Refining a minibinder against a MobA-like NTP transferase domain

The target is a MobA-like NTP transferase domain-containing protein from Erysipelotrichales, and the binder is a helical minibinder of 78 residues. Every structure here is a prediction, and every verdict on binding is computed from those structures rather than measured.

Target sequence: MKIHMIYLAAGNSRRFGSNKLLYSFRGLPLYQYGLKQLRELLEKNENYTLDVVTQYDEIIEYIKELSCPRLYSIKSEKSHLGLSYSIQAGIQKYSNDKDCYFLFLVADQPYIQSSTMNGMINLIINNHALLGTVKYQQQVGNPTMFHCQLYNELMKLKGDEGGRKIIDKYSSVCLKVPVMDRKELYDYDYLQDIKNNEV

Starting design: KKLSPDEVAKIIARFFRRYFKKNIKKGIISPSDLLYKFLQKAQVLFQKFGYSSNKDFDEFQDRLYSLFVEALERARLQ

Predicted starting complex, target first:
């Protein structure tokens, strides 16, 4: 099964006033953690692709320097207008692909693991699920997966709408894959919130 | 022949106990990897007993997860 992994690395920090994805987190830029995990999947699976959607030239240049097969950068000029533009920029070139899944991961989850994403991929494919997400207890999160038959629904998203809108619409047939460690679902903003409250 | 959700969960738990002992004894698998292997085996058995929809499997996931956590905790307490 072809998996087109879309790494959404185009968000601005509303709380930090700058490019949080480029901030040092535990010795590396924040965006590099999830990227490393997706690259592990890419290297082990010749039928996968990885597209990094970003407005940041630093990220584009880093992807170019890696020279990794089936790893691409997509400069998104409209990502500041909303999440839907980043999603659509990432999948647009696959409009004629009839037998694939899209996997979306946001670039601000530094603890997400390739083993969790691999497990999710296998469960979704083996169950022939239309779409899926990860969960911890009753909270769903990222990554998300969509069969390519949902391409047009993804292309109809507007503004700040994301895959969550489609997951909610198709919730009764959505496969919700549990994670063992809630930390994998934490984004950077949440990690900063709990760090500040521990003092 | 259609078994109840609880009956299917008991059958899956028997297969899991044997599989879990084997893989934990070797010490070569993370709890997360073991969870996904357990859920993959559960999917196969679930379909074999006549449950074919994602909705049916999703409705039993909390029970399966609880059985997995319990078995993992027992293995750690030995």
């Amino acid at each position: 099964m072809k998996i087109h992994m879309i790494y959404l690395a185009a968000g601005n920090s509303r709380r930090f006033g700058s490019n949080k994805l480029l901030y040092s987190f535990r010795g590396l830029p924040l965006y590099q953690y999830g990227l490393k995990q997706l690259r592990e999947l890419l290297e082990k699976n010749e039928n996968y692709t990885l597209d990094v959607v970003t407005q940041y030239d630093e990220i584009i240049e880093y992807i170019k320097e890696l020279s990794c097969p089936r790893l691409y950068s997509i400069k998104s000029e409209k990502s500041h207008l909303g999440l839907s533009y980043s999603i659509q920029a990432g999948i647009q070139k696959y409009s004629n692909d009839k037998d694939c899944y899209f996997l979306f991961l946001v670039a601000d989850q530094p603890y997400i693991q390739s083993s969790t994403m691999n497990g999710m991929i296998n469960l979704i494919i083996n169950n022939h699920a239309l779409l899926g997400t990860v969960k911890y207890q009753q909270q769903v999160g990222n990554p998300t997966m969509f069969h390519c038959q949902l391409y047009n629904e993804l292309m109809k998203l507007k503004g700040d709408e994301g895959g969550r809108k489609i997951i909610d619409k198709y919730s009764s047939v959505c496969l919700k894959v549990p994670v063992m460690d809630r930390k994998e679902l934490y984004d950077y903003d949440y990690l900063q919130d709990i760090k500040n409250n521990e003092v | 022949k259609k078994l109840s959700p609880d009956e299917v969960a008991k059958i899956i738990a028997r297969f899991f106990r044997r599989y879990f002992k084997k893989n934990i004894k070797k010490g070569i698998i993370s709890p997360s990897d073991l969870l996904y292997k357990f859920l993959q085996k559960a999917q196969v058995l679930f379909q074999k007993f006549g449950y074919s929809s994602n909705k049916d499997f999703d409705e039993f996931q909390d029970r399966l997860y609880s059985l997995f956590v319990e078995a993992l905790e027992r293995a750690r307490l030995q």

The site on the target combines a helical stretch, including Ser115, Leu123 and Asn127, with a strand running from Leu175 to Pro178 and nearby loop residues such as Val173 and Met180. The binder meets it with its second and third helices. Each round makes substitutions in the incumbent, the best binder so far, and is judged against it.

Round 1 tries Gln43→Ala/Asn54→Met. Gln43, in helix 2, hydrogen-bonds to the backbone of target Leu123 and rests against Leu123 and Asn127. Asn54, in helix 3, hydrogen-bonds to target Asn127 and touches Ala129. Predicted binding is about the same, so the starting design stays. Ala43 only grazes Asn127, while Met54 settles on target Val173 and Leu175, and binder Gln40 and Tyr65 pick up hydrogen bonds. The new contacts may simply offset the lost ones.

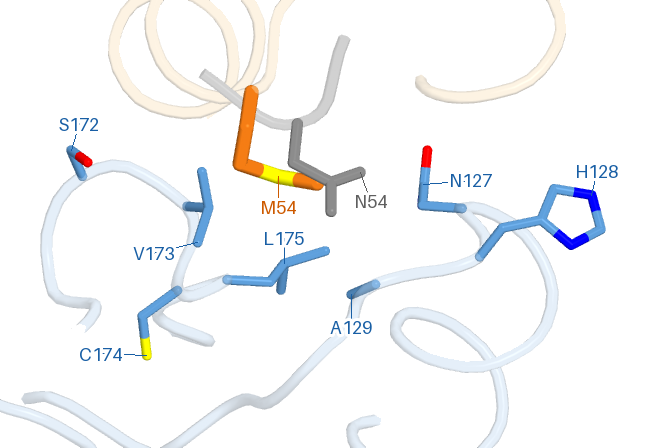
Asn54→Met near target Asn127, Val173 and Leu175, with the old side chain in gray, the new one in orange and target residues in blue. In every panel, a dashed line is a polar contact in that particular model; the text follows the consensus of the predictions, so the two can differ.

Round 2 tests Tyr36→His/Phe68→Arg. Tyr36, in helix 2, lies across target Thr116, Gly119 and Val177 and hydrogen-bonds to the backbone of Pro178. Phe68, in helix 3, leans on target Met180. The variant ranks worse, and no reliable binding pose emerges. Histidine has less reach than tyrosine and arginine puts a charge beside a nonpolar side chain, so either could be responsible.

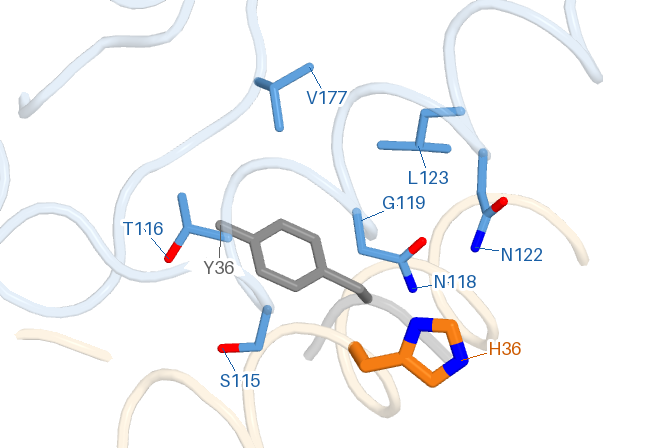
Tyr36→His beside target Thr116, Gly119 and Val177.

In round 3, Asn54→His/Phe68→Ala replaces the binder's hydrogen bond from position 54 to target Asn127 and its ring against Met180. The modelled interaction gets weaker, with the binder's placement uncertain. Both variants lacking Phe68 lose ground, which suggests that the ring matters, though His54 could also fit poorly.

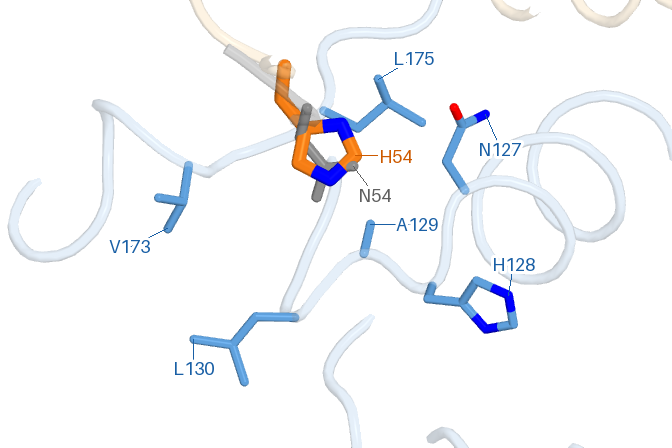
Asn54→His among target Asn127, Ala129, Val173 and Leu175.

Round 4 pairs Asn54→Met/Asp58→Ser in helix 3. Asn54 bonds to target Asn127, and Asp58 to the backbone of target Lys176. Predicted binding is stronger, and both substitutions enter the incumbent. Met54 covers target Ala129, Val173 and Leu175, while Ser58 brushes Cys174 and Leu175. Binder Gln43 moves its backbone hydrogen bond from target Leu123 to Asn126, and binder Phe57 gains contact with Asn127. Flexible methionine plausibly suits this nonpolar patch, and serine may spare the cost of burying a charge. Since Met54 brought no net gain in round 1, the credit belongs to the pair.

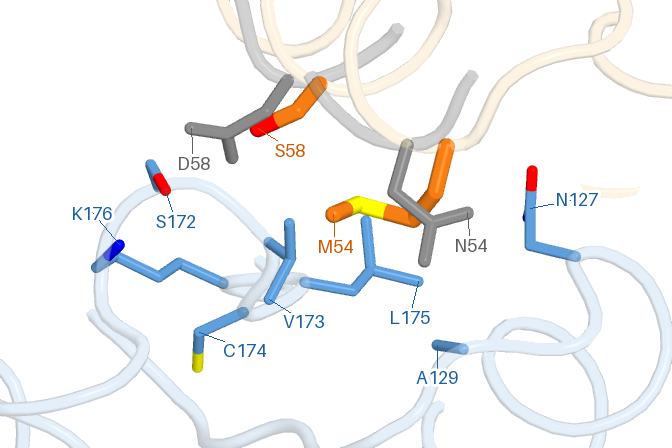
Asn54→Met/Asp58→Ser with target Ala129, Val173, Leu175 and Lys176.

Round 5 turns to helix 2 with Leu35→Val/Leu39→Tyr. Leu35 touches target Met180, and Leu39 sits against target Leu123 and Pro178. This design ranks far worse and cannot be placed with confidence. Valine is shorter and less favorable in a helix, while tyrosine may be too bulky for the space that Leu39 fills.

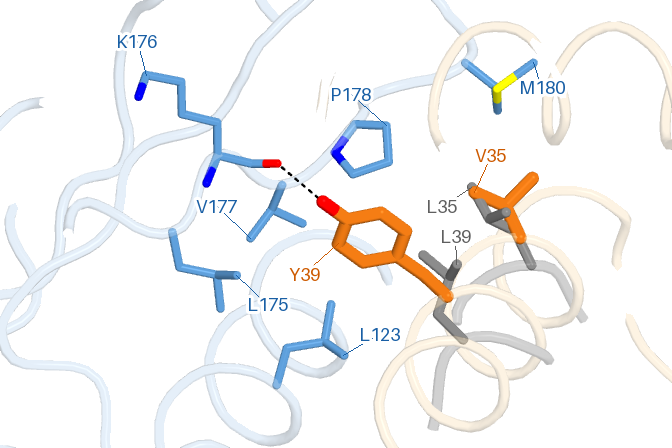
Leu35→Val/Leu39→Tyr facing target Leu123, Pro178 and Met180.

Round 6 makes Phe57→Leu/Asp62→Asn in helix 3. Phe57 contacts target Asn127 and Leu175, and Asp62 forms a salt bridge with target Lys135. Predicted binding is weaker, and the pose is unresolved. Neutral asparagine cannot preserve the salt bridge and leucine offers less surface than phenylalanine, but this round cannot separate the two effects.

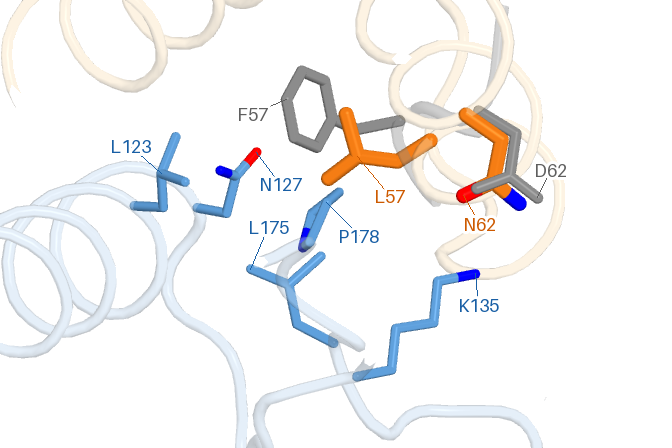
Phe57→Leu/Asp62→Asn near target Asn127, Lys135 and Leu175.

Round 7 introduces Lys55→Glu/Gln61→Phe, also in helix 3. Lys55 has no lasting contact with the target, whereas Gln61 hydrogen-bonds to the backbone of target Lys176 and touches Pro178. The modelled interaction gets much stronger, making this the new incumbent. Phe61 nestles against target Leu123, Leu175 and Pro178, and Glu55 just reaches Ser172. Hydrogen bonds appear from binder Ser32 to target Ser115, from Tyr36 to the Met180 backbone and from Ser58 to the Lys176 backbone, although Gln43 lets go of Asn126. The likeliest explanation is that the ring fills a hydrophobic hollow while Ser58 takes over the backbone bond. The charge reversal at 55 may contribute too.

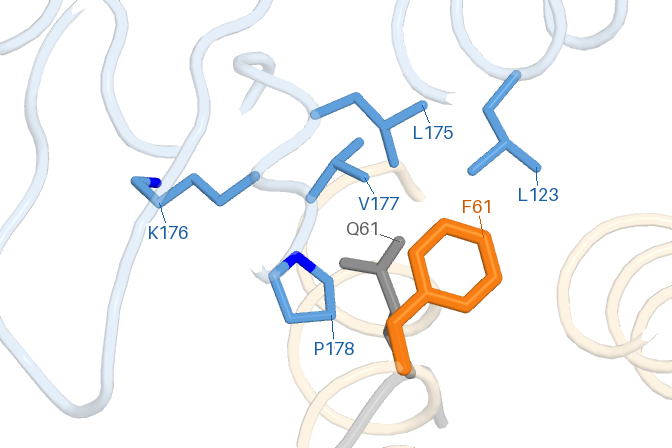
Gln61→Phe amid target Leu123, Leu175 and Pro178.

Round 8 applies Leu35→Val/Leu39→Phe to the binder leucines that meet target Met180 and the Leu123 and Pro178 pair, respectively. Predicted binding is much weaker, with no trustworthy pose. Phenylalanine lacks tyrosine's hydroxyl, so that group alone is unlikely to explain round 5. Both rounds share Val35 and a ring at 39, and either could be the problem.

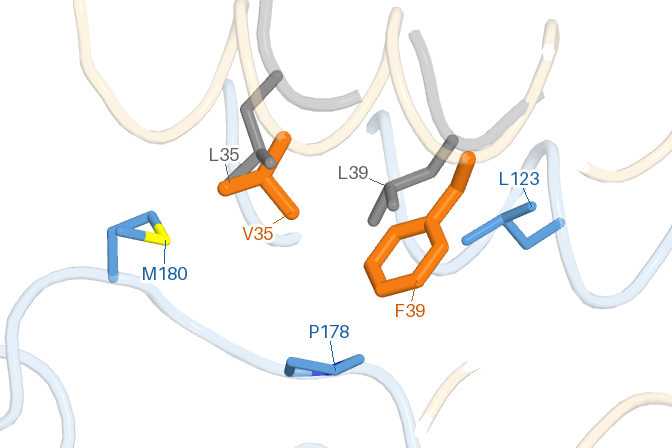
Leu35→Val/Leu39→Phe opposite target Leu123, Pro178 and Met180.

Round 9 tries Pro31→Ala/Phe61→Ala. Pro31, in helix 2, touches target Met180, and Phe61 spans target Leu123, Leu175 and Pro178. The result ranks far worse, and the binder finds no settled position. Alanine would leave the hollow at 61 largely empty, while removing the proline might also alter the start of helix 2.

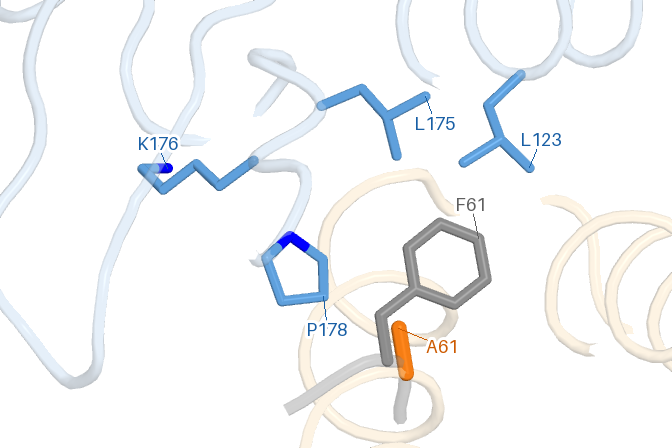
Phe61→Ala beside target Leu123, Leu175 and Pro178.

Round 10 combines Phe57→Met/Phe61→Gln. Both binder rings touch target Leu175, with Phe57 also meeting Asn127 and Phe61 meeting Leu123 and Pro178. The modelled interaction gets much weaker. Met57 only skims its partners, and Gln61 regains its bond to the Lys176 backbone without reproducing the ring's packing. Binder Tyr36 and Gln43 now touch target Leu123, but Ser32 loses Ser115 and Met180. A hydrogen bond at 61 seems a poor trade for nonpolar burial, though Met57 may share the blame.

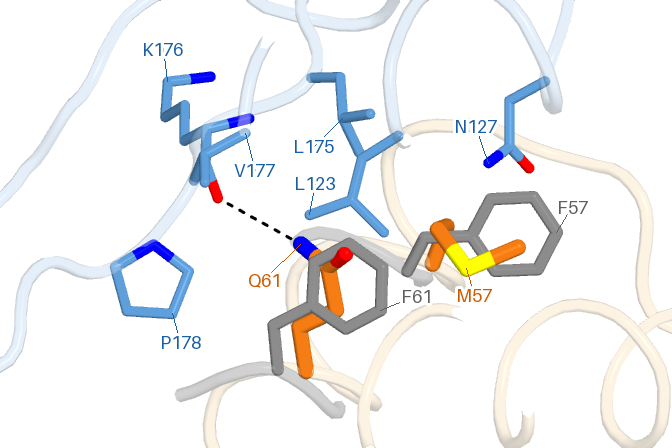
Phe57→Met/Phe61→Gln with target Leu123, Asn127, Leu175 and Lys176.

Round 11 tests Asp33→Glu/Met54→Ile. Asp33, in helix 2, grazes target Ser115, and Met54 now contacts target Asn127, Ala129, Val173 and Leu175. The variant ranks worse. Glu33 remains marginal, while Ile54 keeps Val173 and Leu175 and adds Cys174 but misses Asn127 and Ala129. Binder Tyr36 also loses its bond to the Met180 backbone. A shorter, branched side chain probably cannot span the patch as methionine does.

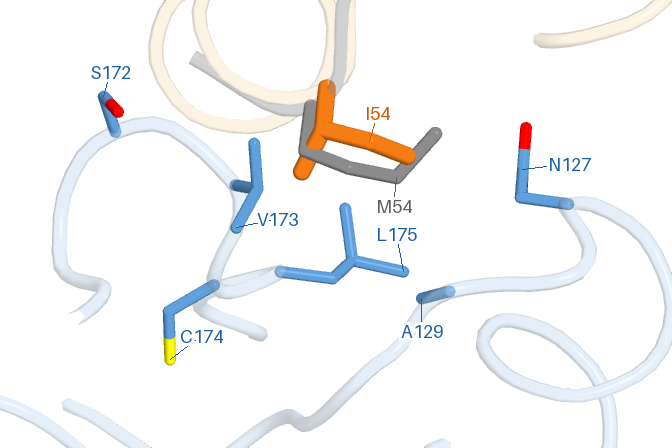
Met54→Ile near target Asn127, Ala129, Val173, Cys174 and Leu175.

Round 12 makes Leu39→Ile/Gln40→Phe in helix 2, where both original residues touch target Leu123 and Leu39 also meets Pro178. Predicted binding is far weaker, and the complex is too uncertain to read contacts from. Isoleucine matches leucine in size but branches closer to the backbone, so shape may matter at 39. A ring at 40 could equally crowd the target helix.

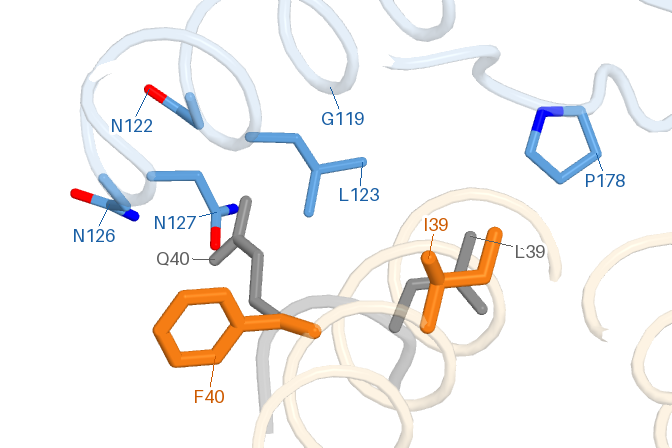
Leu39→Ile/Gln40→Phe by target Leu123, Asn126 and Pro178.

In round 13, Leu35→Ile/Leu72→Ala changes two binder neighbors of target Met180: Leu35 rests on it, and Leu72, in helix 3, touches it lightly. The design ranks much worse. Ile35 hardly reaches Met180, and Ala72 has no persistent contact. Binder Phe68 loses Met180 too, and Tyr36 loses both its bond to that residue's backbone and its contact with Ser115. Together the substitutions appear to loosen the nonpolar cradle around the methionine.

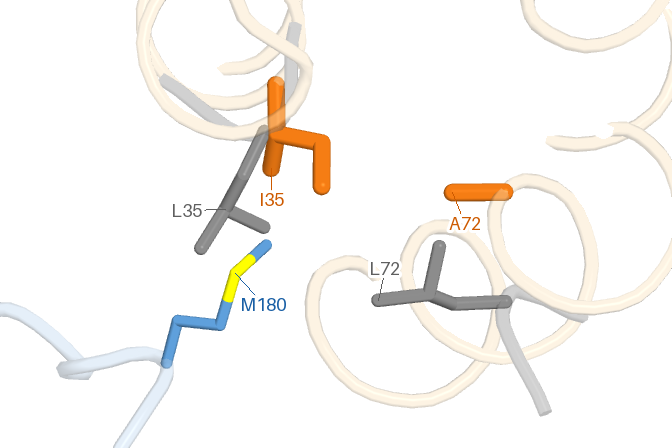
Leu35→Ile/Leu72→Ala around target Met180.

Round 14 tries Phe61→Asn/Tyr65→Val. Phe61 occupies its hollow among target Leu123, Leu175 and Pro178. Tyr65, a turn further along helix 3, covers target Pro178 and Met180 and hydrogen-bonds to the backbones of Val179 and Met180. The modelled interaction gets far weaker. Each new residue retains only Pro178, and binder Ser32, Tyr36 and Ser58 shed contacts, although Tyr36 gains Leu123. The smaller side chains probably leave gaps, and valine has no hydroxyl to offer the target backbone.

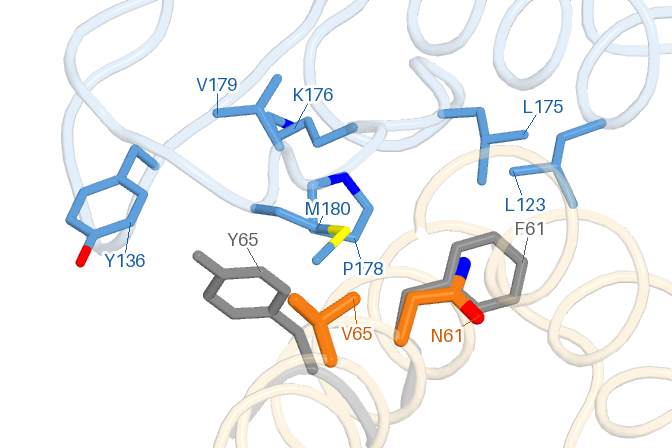
Phe61→Asn/Tyr65→Val alongside target Leu123, Leu175, Pro178, Val179 and Met180.

Round 15 pairs Gln47→Arg/Phe57→Leu. Gln47, in helix 2, hydrogen-bonds to target Asn127, and Phe57 lies against Asn127 and Leu175. This variant ranks better and becomes the incumbent. Arg47 keeps the hydrogen bond and also lays its long side chain on Asn127, which may explain the gain, while Leu57 retains both of the ring's partners. Because leucine is tolerated here, the lost Asp62 salt bridge becomes the likelier cause of the decline in round 6, although the surrounding binder sequence differs.

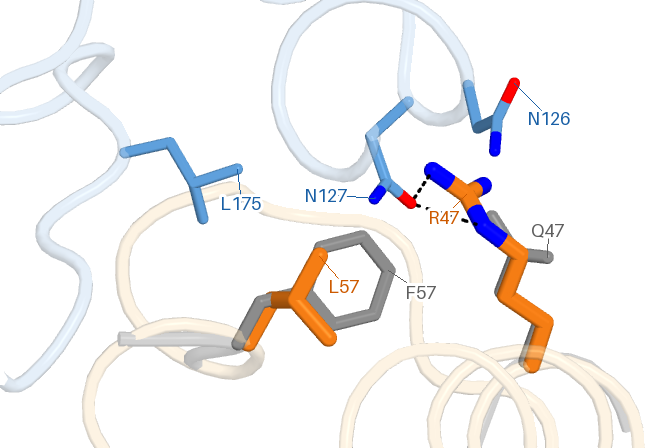
Gln47→Arg/Phe57→Leu next to target Asn126, Asn127 and Leu175.

Round 16 tests Ala42→Gly/Ala75→Val, in helices 2 and 3, at positions with no regular target contact. Predicted binding is weaker. Neither new residue engages the target, though binder Tyr36 loses its bond to the Met180 backbone. Direct contacts explain little here. Glycine and valine both favor helices less than alanine does, so the cost may lie in the binder's own fold.

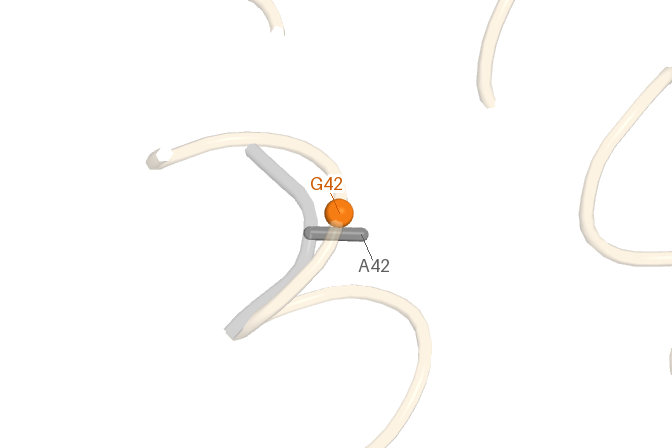
Ala42→Gly, with no target residue close enough to be drawn.

Round 17 makes Phe20→Ile/Leu35→Tyr. Phe20, in helix 1, has no consistent target contact, and Leu35 sits on target Met180. The modelled interaction is essentially unchanged, and the incumbent stays. Ile20 remains off the interface. Tyr35 contacts Pro178 and Met180 and hydrogen-bonds to the Pro178 backbone, but binder Tyr36 loses its bonds to both residues and Ser32 loses Met180. One tyrosine's gains seem to come at the other's expense.

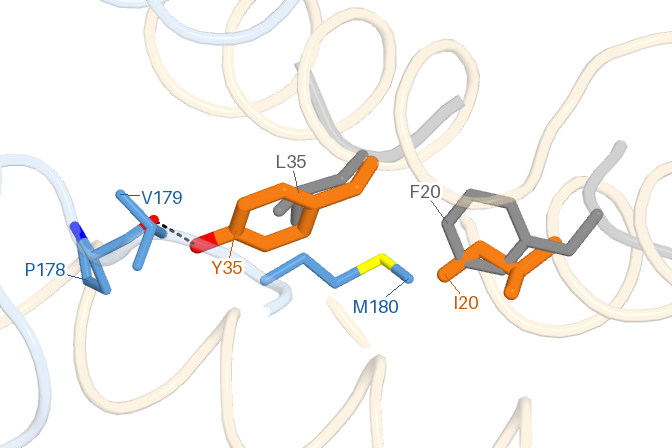
Phe20→Ile/Leu35→Tyr with target Pro178, Val179 and Met180.

The best design overall is the one from round 15, carrying Gln47→Arg/Asn54→Met/Lys55→Glu/Phe57→Leu/Asp58→Ser/Gln61→Phe. It ranks far better than the starting design, and its interface is predicted with confidence.

Final design: KKLSPDEVAKIIARFFRRYFKKNIKKGIISPSDLLYKFLQKAQVLFRKFGYSSMEDLSEFFDRLYSLFVEALERARLQ

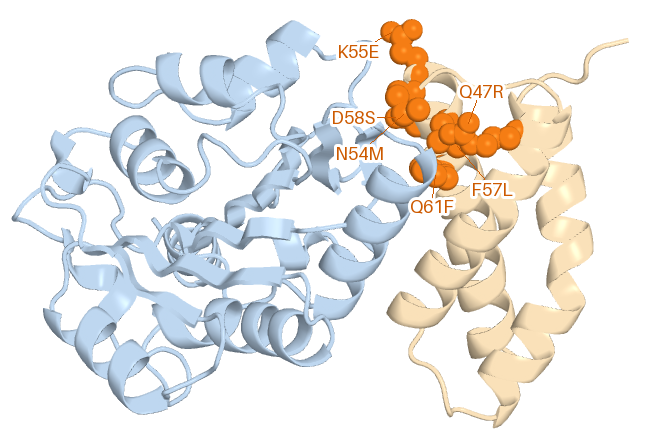
The whole final complex, with the target in pale blue, the binder in pale orange and side chains that differ from the start as orange spheres.

Against this target, the predictions favor a closely fitted nonpolar center. That means phenylalanine at binder position 61 over target Leu123, Leu175 and Pro178, leucine beside it at 39, and a long, flexible methionine at 54 reaching from Ala129 to Leu175. Position 57 accepts leucine or phenylalanine. Target Met180 is best enclosed by binder Leu35, Tyr65 and Phe68, with Leu72 nearby, and tyrosine is also tolerated at 35.

Around that center, the favored design supplies specific polar partners. Binder Tyr36 and Tyr65 bond to the target backbone at Pro178 and Met180, a small Ser58 bonds to the Lys176 backbone, and Asp62 pairs with Lys135. Along the target helix, binder Ser32 meets Ser115, Gln40 meets Asn126, and Gln43 and Arg47 meet Asn127.

The predictions disfavor variants with small or polar residues at 61, valine or isoleucine at 35, rings or isoleucine at 39, or loss of the aromatics at 36, 65 and 68. Removing the charge at 62 or putting poor helix formers behind the interface also looks costly. Because every substitution was tested with a partner, these preferences are inferences, best supported where several different pairs agree.